# Mutating a nanobody against a Pseudomonas YD repeat-containing protein

Target sequence, possibly a single domain of the protein: MAALAQVCTEGGHYRWQTLGDKPRVVEHWTSDGEHYHFRYDLDSRTSWATDVLGRELEVRYNADHRVVASRDYGGERYAIELDEHGNMVGLTLPDGNRLQFKYDEFSRLLEETDPLGRKTTYEYHHLTTLVTQVSYPDGSTWRARYDDKGNLLAEFDALGQMTDT

Starting nanobody (VHH): QVQLVESGGGLVQAGGSLRLSCGASGTIAGFIFLGWYRQASGKQRELVASIISSGGTYYADSVKGRFTISRDNAKNTVYLQMNSLKPEDTAVYYCKALKLSSTLLFSYWGQGTQVTVSS

Predicted starting complex, target first:
């Protein structure tokens, strides 16, 4: 799973370190400014992700190394379902809603489906993880344009009206 | 770096209304959940209302029928319209967002805005 994430060179980057019997991600960053550091406790099957503000997300995984739960720094708990490739295909939110997800061959999110079968879809800038369009079930969209370096140039509403960035 | 900024809190008499806003300081593309939580003095933080990207909403029983959550995708903003306010609605209100990027879940909390409902 993590090797597939490195195919997306500008939108998602991982640094690896051998911990125990496997290489594990110790750092992840994206061109839109997300940056996480990870630490692991292999005995309790727990990991933590710390963002640029020092905020920590706790993740529990099972004996098959699949994430089964997480808790954010505000104490909220999530139930998580992964496929064989490590993609999050199911998420149970604190409000009880369950979302389902589909991905392309580069593990980029293509589609999410709510409990009523309504779908939100995503499009990307070339082979990056920079989202160029989100399409909502009501027909509205959010769209974005980027320069060759991945900097956000413009955002657009459903009527094509540009909003400043 | 995504930051959430709440606004619209303040003092209001019972029976009154307030509208809270939560704006993101960066792009919010990929946010699958936006929600409002509140924490009254001496109590645990509770989920008040939420909206997922499809438009599906949730409301706590204590606010159902009085509060309405909405999302303006073009402005990257979520709103909480609070009507028929009661003294027991007094709390710090927090905005929360979840973003799914690749296979990682990112969580963001706002700083909070005080809502005080006088009797």
């Amino acid at each position: 799973m993590a090797a597939l994430a490195q195919v997306c060179t500008e939108g998602g980057h991982y640094r690896w370190q051998t911990l125990g019997d496997k290489p594990r991600v110790v750092e992840h960053w994206t061109s839109d400014g997300e940056h996480y550091h990870f630490r692991y406790d292999l005995d309790s099957r727990t990991s933590w992700a710390t963002d640029v503000l020092g905020r920590e997300l706790e993740v529990r995984y099972n004996a098959d190394h699949r994430v089964v739960a997480s808790r954010d720094y505000g104490g909220e708990r999530y139930a998580i379902e992964l496929d064989e490739h490590g993609n999050m295909v199911g998420l149970t939110l604190p409000d009880g809603n369950r979302l389902q997800f589909k991905y392309d061959e580069f593990s980029r999110l293509l589609e999410e489906t709510d409990p009523l079968g309504r779908k939100t879809t995503y499009e990307y800038h070339h082979l990056t993880t920079l989202v160029t369009q989100v399409s909502y079930p009501d027909g509205s969209t959010w769209r974005a344009r980027y320069d060759d370096k991945g900097n956000l140039l413009a955002e657009f509403d459903a009527l094509g009206q540009m909003t400043d960035t | 770096q995504v930051q959430l900024v709440e606004s619209g809190g303040g003092l209001v008499q019972a029976g009154g209304s307030l509208r809270l806003s939560c704006g993101a300081s960066g792009t919010i593309a990929g946010f699958i959940f936006l929600g409002w939580y509140r924490q009254a003095s001496g109590k645990q933080r509770e989920l008040v209302a939420s909206i997922i990207s499809s438009g599906g909403t949730y409301y706590a029983d204590s606010v159902k029928g009085r509060f309405t959550i909405s999302r303006d995708n073009a402005k990257n903003t979520v709103y909480l319209q609070m009507n028929s306010l009661k003294p027991e609605d007094t709390a710090v209100y927090y905005c929360k967002a979840l973003k799914l990027s690749s296979t990682l879940l990112f969580s963001y909390w706002g700083q909070g805005t005080q809502v005080t409902v006088s009797s």

The site lay mostly on the target's β-strands, mixing hydrophobic residues (L91, L99, F101) with acidic ones (D72, E76, E112, D114). All three of the nanobody's binding loops (CDRs) and parts of its framework touched it. Residues are numbered sequentially along each chain, not by an antibody scheme.

Binding was never measured; every structure and outcome here was computed. Each mutant was made from the best design so far, the incumbent, and compared with it.

## S101->N, T103->S and L105->A

In CDR3, S101 grazed the target's T30, T103 rested on its N87 and S107, and L105 on its M88 and L91. The three mutations were predicted to destabilize binding. No reliable pose emerged, so contacts could not explain the loss.

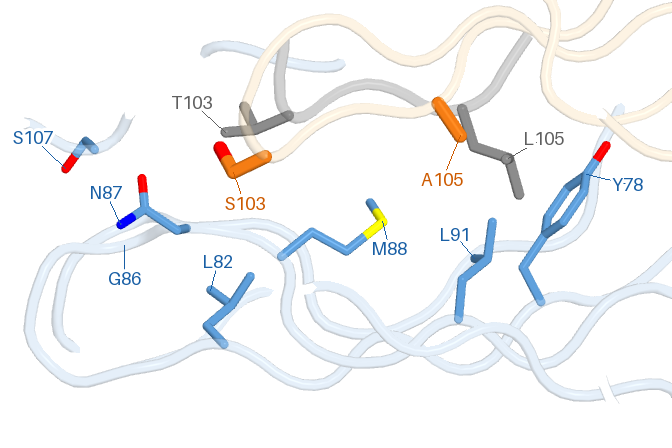
T103->S and L105->A near target N87, M88 and L91, with old side chains gray, new ones orange and target residues blue. Here and below, any dashes link polar atoms that lie close in one sampled model; a bond that most other predictions lack is treated as absent in the text.

## F33->W, G56->R and L100->Y

Binder F33 lay against target L93, G56 skimmed target R118, and L100 nestled among target M88, F101 and L109. The mutant's modelled bond with the target was weaker than the incumbent's, and its placement was uncertain. Larger aromatics may have crowded the interface, or the arginine may have been repelled by R118.

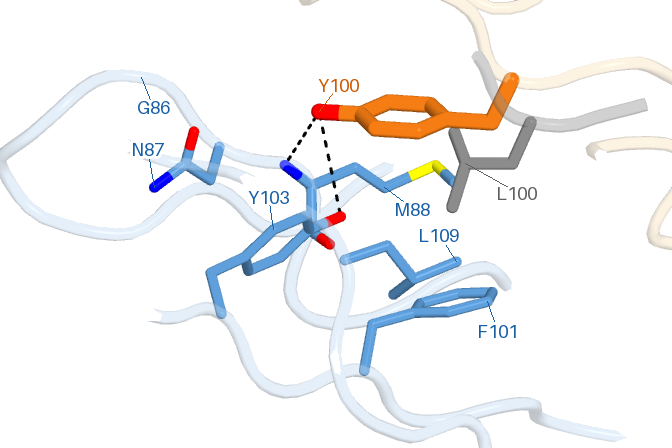
L100->Y beside target M88, F101 and L109.

## T27->S, S54->L and T103->G

Binder T27 touched target W142, S54 hydrogen-bonded to target D114 beside P137, and T103 met target N87 and S107. Carrying these mutations, the binder was predicted to attach far less firmly, with no dependable pose. Leucine has no hydroxyl to offer D114, one plausible cost.

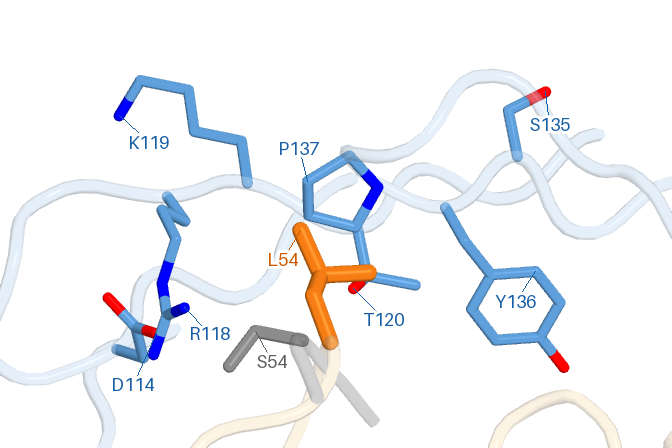
S54->L laid onto the incumbent's pose, near target D114 and P137.

## S53->T, S54->F and S107->R

The binder's S53, S54 and S107 hydrogen-bonded to the target's E112, D114 and D72, respectively. For predicted binding, replacing them was highly detrimental. The mutant could not be placed with confidence, but small residues beside carboxylates may leave little room for bulky substitutes.

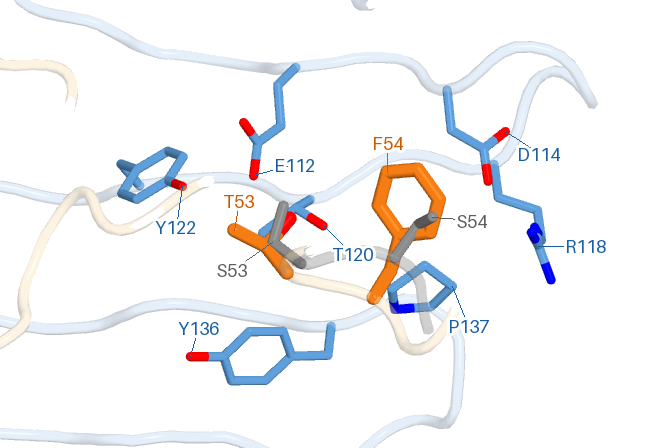
S54->F and S53->T laid onto the incumbent's pose, near target E112, D114 and T120.

## G30->D, I52->T and S102->Q

All three made only glancing contacts: binder G30 with target Y122, I52 with a patch including target L93, L99 and D114, and S102 with target Y14, Y103 and S107. The computed verdict was strongly destabilizing. No trustworthy pose formed, and such faint original contacts offered no explanation.

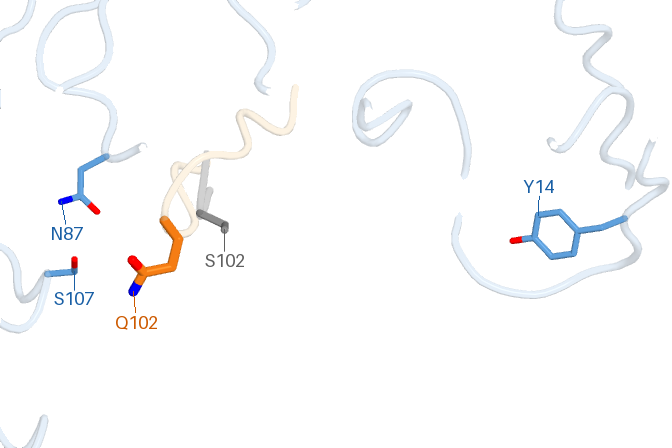
S102->Q near target Y14, N87 and S107.

## S101->N and L105->A

Binder S101 brushed target T30, while L105 leaned on target M88 and L91. In this mutant the predicted bond was weaker than in the incumbent, again without a settled pose. The first mutant's decline therefore did not require T103->S, though the effects of these two remained unseparated.

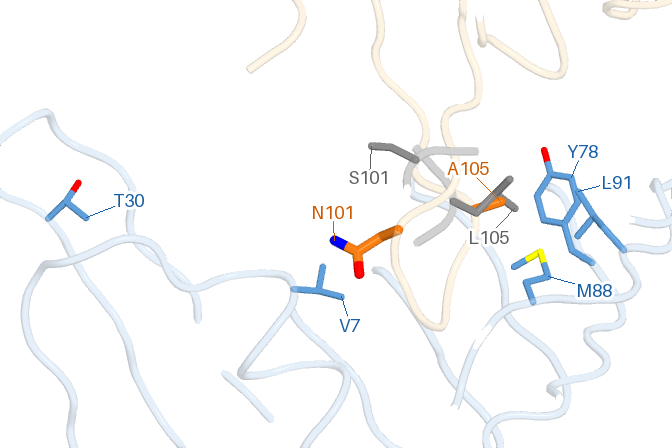
L105->A and S101->N near target T30, M88 and L91.

## G30->I, G56->L and S101->N

The binder's G30, G56 and S101 only just reached the target's Y122, R118 and T30, respectively. With these mutations it was expected to attach far more firmly, and all three passed into the new incumbent.

I30 now packed against target V131 and L56 against target P115 and L116, while N101 had no stable partner. Elsewhere, binder S102 gained a backbone hydrogen bond with target M88, and Q1 bonded to target R55. Covering hydrophobic surface that glycine had left bare probably helped, although no mutation was isolated.

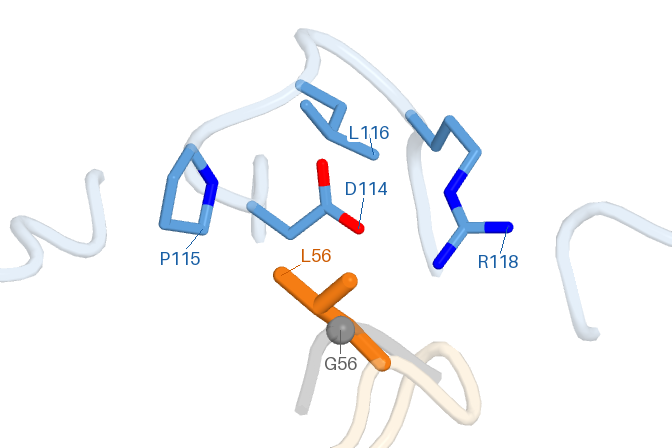
G56->L beside target P115, L116 and R118.

## Y58->N, T103->S and L105->A

In the incumbent, Y58 rested on target D95, T103 hydrogen-bonded to the backbone of target G86, and L105 contacted target Y78 and L91. For modelled binding the combination was beneficial, and it became the incumbent.

N58 merely grazed target N97. S103 kept the G86 bond and added target L82, and A105 retained L91. Binder L104 gained target L57, while V2 and Q3 at the N-terminus engaged target R55 and L53. Smaller side chains may have let CDR3 settle differently. Both CDR3 mutations had appeared in the first mutant, so their value seemed to depend on the surrounding sequence.

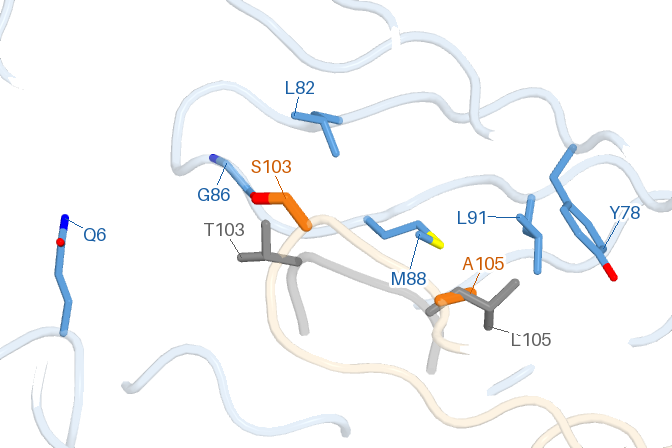
T103->S and L105->A near target L82, G86 and L91.

## A29->N, L104->P and Y108->D

Binder A29 sat on target W142, and L104 on target L57, V59 and V67. Y108 hydrogen-bonded to target Y36 and lay against R55. The mutations were predicted to be severely destabilizing.

The pose shifted. N29 bonded to target Y136, but P104 moved to target Y78 and I80, D108 found no lasting partner, and N-terminal contacts with target V52, L53 and R55 disappeared. Two CDR3 anchors had probably been lost together.

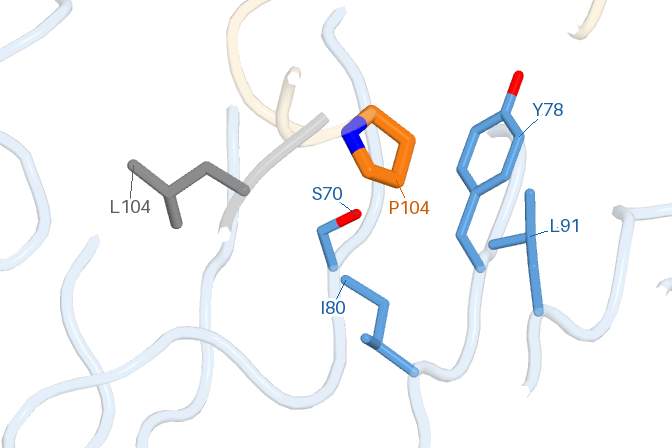
L104->P near target Y78 and I80, with the old binder laid onto the new pose.

## A29->R and K96->H

Binder A29 touched target W142, while K96 formed salt bridges with target D72 and E76 and a hydrogen bond with Y78. The mutant's computed bond was much weaker than the incumbent's.

R29 gained a salt bridge to target E155, but H96 kept only Y78, the pose moved, and the same N-terminal contacts were lost. Histidine, shorter and mostly uncharged, probably could not replace a lysine spanning two acids.

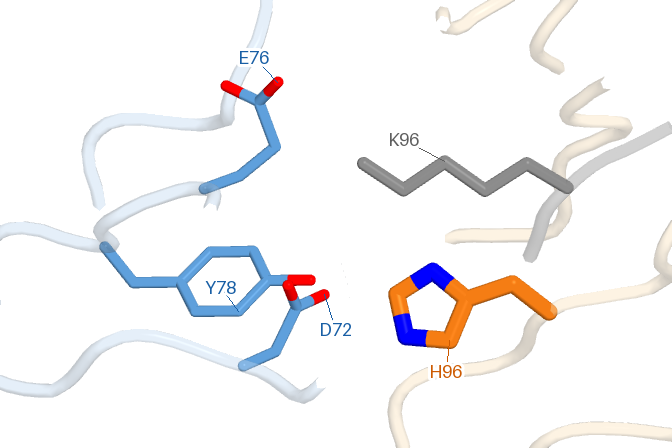
K96->H beside target D72, E76 and Y78.

## L104->D, F106->N and Y108->R

Binder L104 covered target L57, V59 and V67, F106 met target Y36 and L57, and Y108 engaged target Y36 and R55. Carrying the replacements, the binder was predicted to hold on far less firmly.

D104 only skimmed target Q6 and M88, neither N106 nor R108 kept a steady contact, and the N-terminus again lost contacts. Polar and charged groups likely suited this largely nonpolar patch poorly.

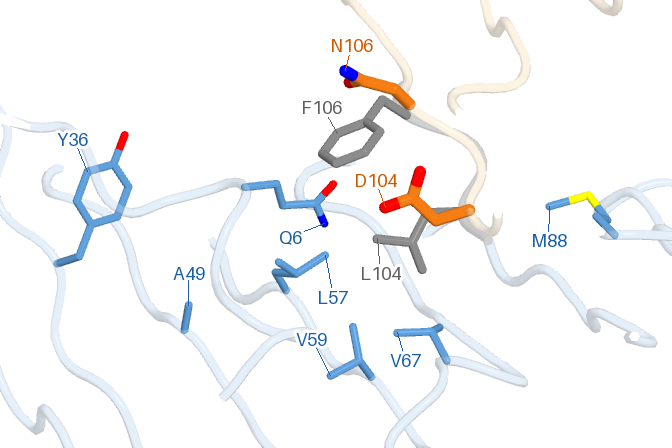
L104->D and F106->N near target Y36, L57, V59 and V67.

## S53->Y, S103->F and A105->W

Binder S53 bonded to target E112 beside T120, S103 contacted target L82 and G86, and A105 touched target L91. For predicted binding, the three aromatics were very detrimental. No credible pose remained, perhaps because the rings overfilled spaces that suited small residues.

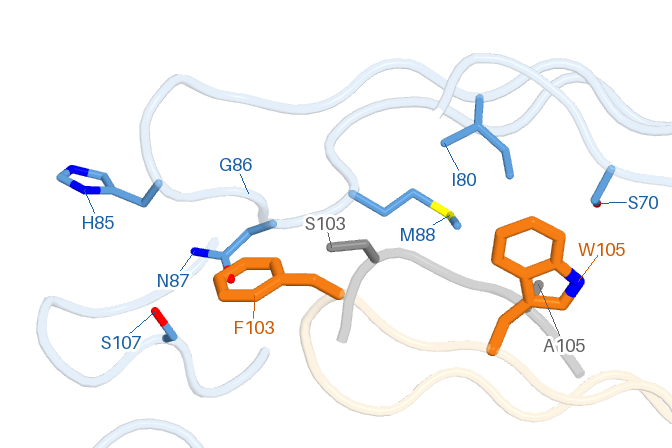
A105->W and S103->F laid onto the incumbent's pose, near target I80, G86 and M88.

## A105->M and Y108->R

Binder A105 touched target L91, and Y108 engaged target Y36 and R55. The modelled verdict was strongly destabilizing.

M105 added target Y78, but R108 made no persistent contact and the N-terminal contacts with V52, L53 and R55 vanished. Arginine may have been repelled by R55, against which the tyrosine had packed.

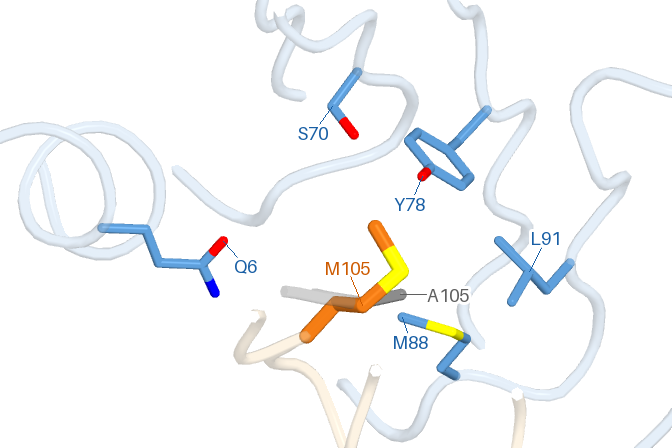
A105->M near target Y78 and L91.

## F33->M and L104->M

Binder F33 by now barely reached target L93, whereas L104 rested on target L57, V59 and V67. In this mutant the predicted bond was far weaker than in the incumbent.

M33 had no regular partner, M104 kept V67 but traded L57 and V59 for target A3, and the N-terminal contacts were lost again. Leucine's branched shape may have mattered as well as its hydrophobicity, though F33->M could have contributed.

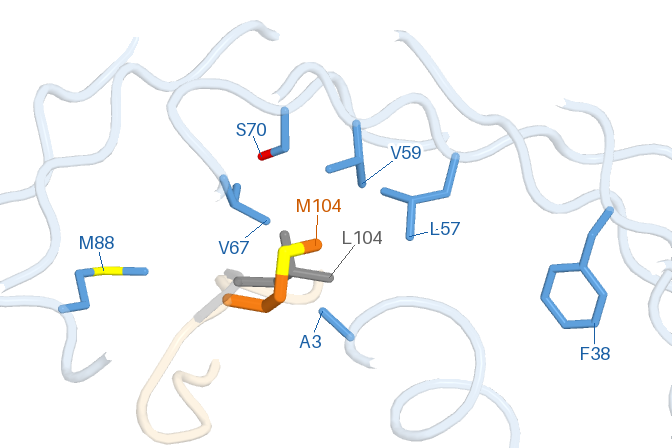
L104->M near target A3, L57, V59 and V67.

## S53->N, L100->I and S102->L

Binder S53 bonded to target E112, L100 sat among target M88, F101 and L109, and S102 brushed target G86 and M88. With these mutations the binder was expected to attach less firmly.

N53 exchanged E112 for a bond to target Y122, and I100 retained only F101. L102 found target Y14, H28 and F38, but this apparently did not repay the losses, which included binder L56's contact with target L116.

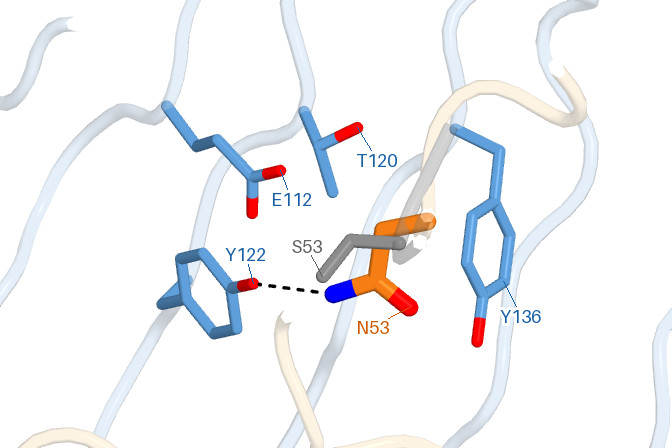
S53->N among target E112, T120, Y122 and Y136.

## S103->T and Y108->R

Binder S103 packed against target L82 and bonded to the G86 backbone, while Y108 engaged target Y36 and R55. For computed binding, the pair was highly detrimental.

T103 lost both interactions, R108 again lacked a partner, and the N-terminal contacts fell away. Every mutant replacing Y108 had fared much worse, which implicated the tyrosine, although it was never changed alone.

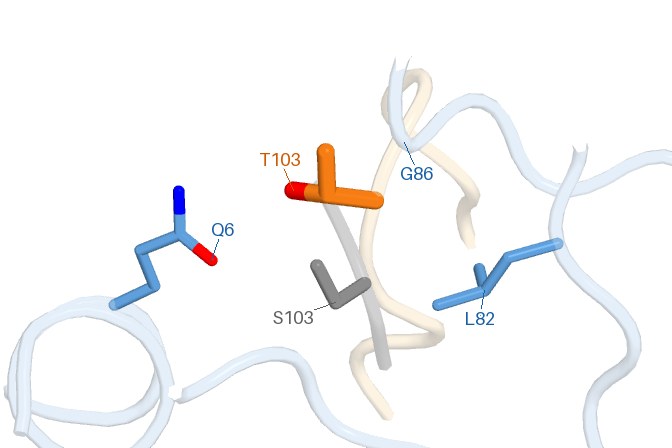
S103->T near target Q6, L82 and G86.

## I30->T and S107->A

Binder I30 packed against target V131, and S107 both touched and hydrogen-bonded to target D72. The mutations were predicted to stabilize binding and were carried forward.

T30 still met V131, and A107 still lay against D72 without the hydrogen bond. That bond was apparently dispensable, perhaps because binder K96 and W109 also satisfied D72. These contacts did not explain the gain itself.

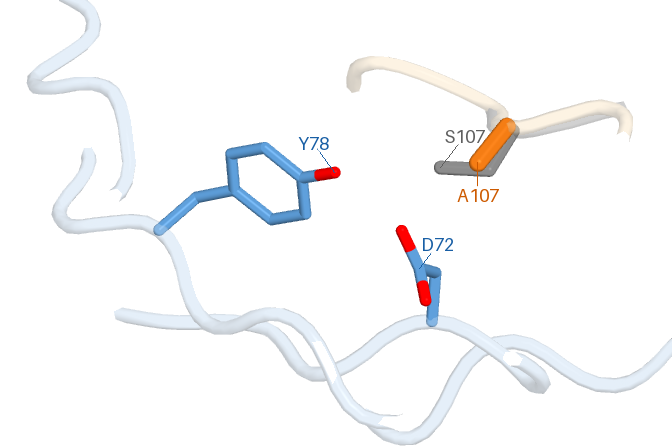
S107->A near target D72 and Y78.

## The resulting design

That mutant was the best overall, with a confidently modelled interface and far better predicted binding than the start. It carried G30->T, G56->L, Y58->N, S101->N, T103->S, L105->A and S107->A. In its model, binder K99 formed salt bridges with target D32 and E34, and N101 hydrogen-bonded to target H28 and E34.

Final sequence: QVQLVESGGGLVQAGGSLRLSCGASGTIATFIFLGWYRQASGKQRELVASIISSGLTNYADSVKGRFTISRDNAKNTVYLQMNSLKPEDTAVYYCKALKLNSSLAFAYWGQGTQVTVSS

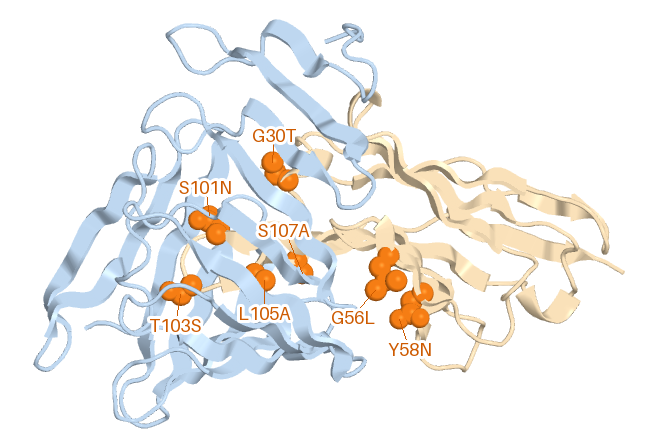
The final complex, with the target pale blue, the binder pale orange and side chains that differ from the start as orange spheres.

## What the target wanted from a binder

Because mutations always came in groups, these preferences are inferences. The predictions favored nonpolar and aromatic anchors in CDR3: L100 against target M88, F101 and L109, L104 against target L57, V59 and V67, F106 against target Y36 and L57, and Y108 against target Y36 and R55. They also favored binder L56 over target P115 and L116, and isoleucine or threonine at position 30 to reach target V131.

At the target's acids, they favored lysine at binder position 96 for D72 and E76, and serines at 53 and 54 for E112 and D114. Binder positions 103, 105 and 107 did best when small, as serine, alanine and alanine.

The predictions disfavored larger residues at those small positions and at 53 and 54, charged replacements at 104 or 108, and even conservative swaps of the leucines at 100 and 104. New contacts elsewhere did not make up for a lost anchor.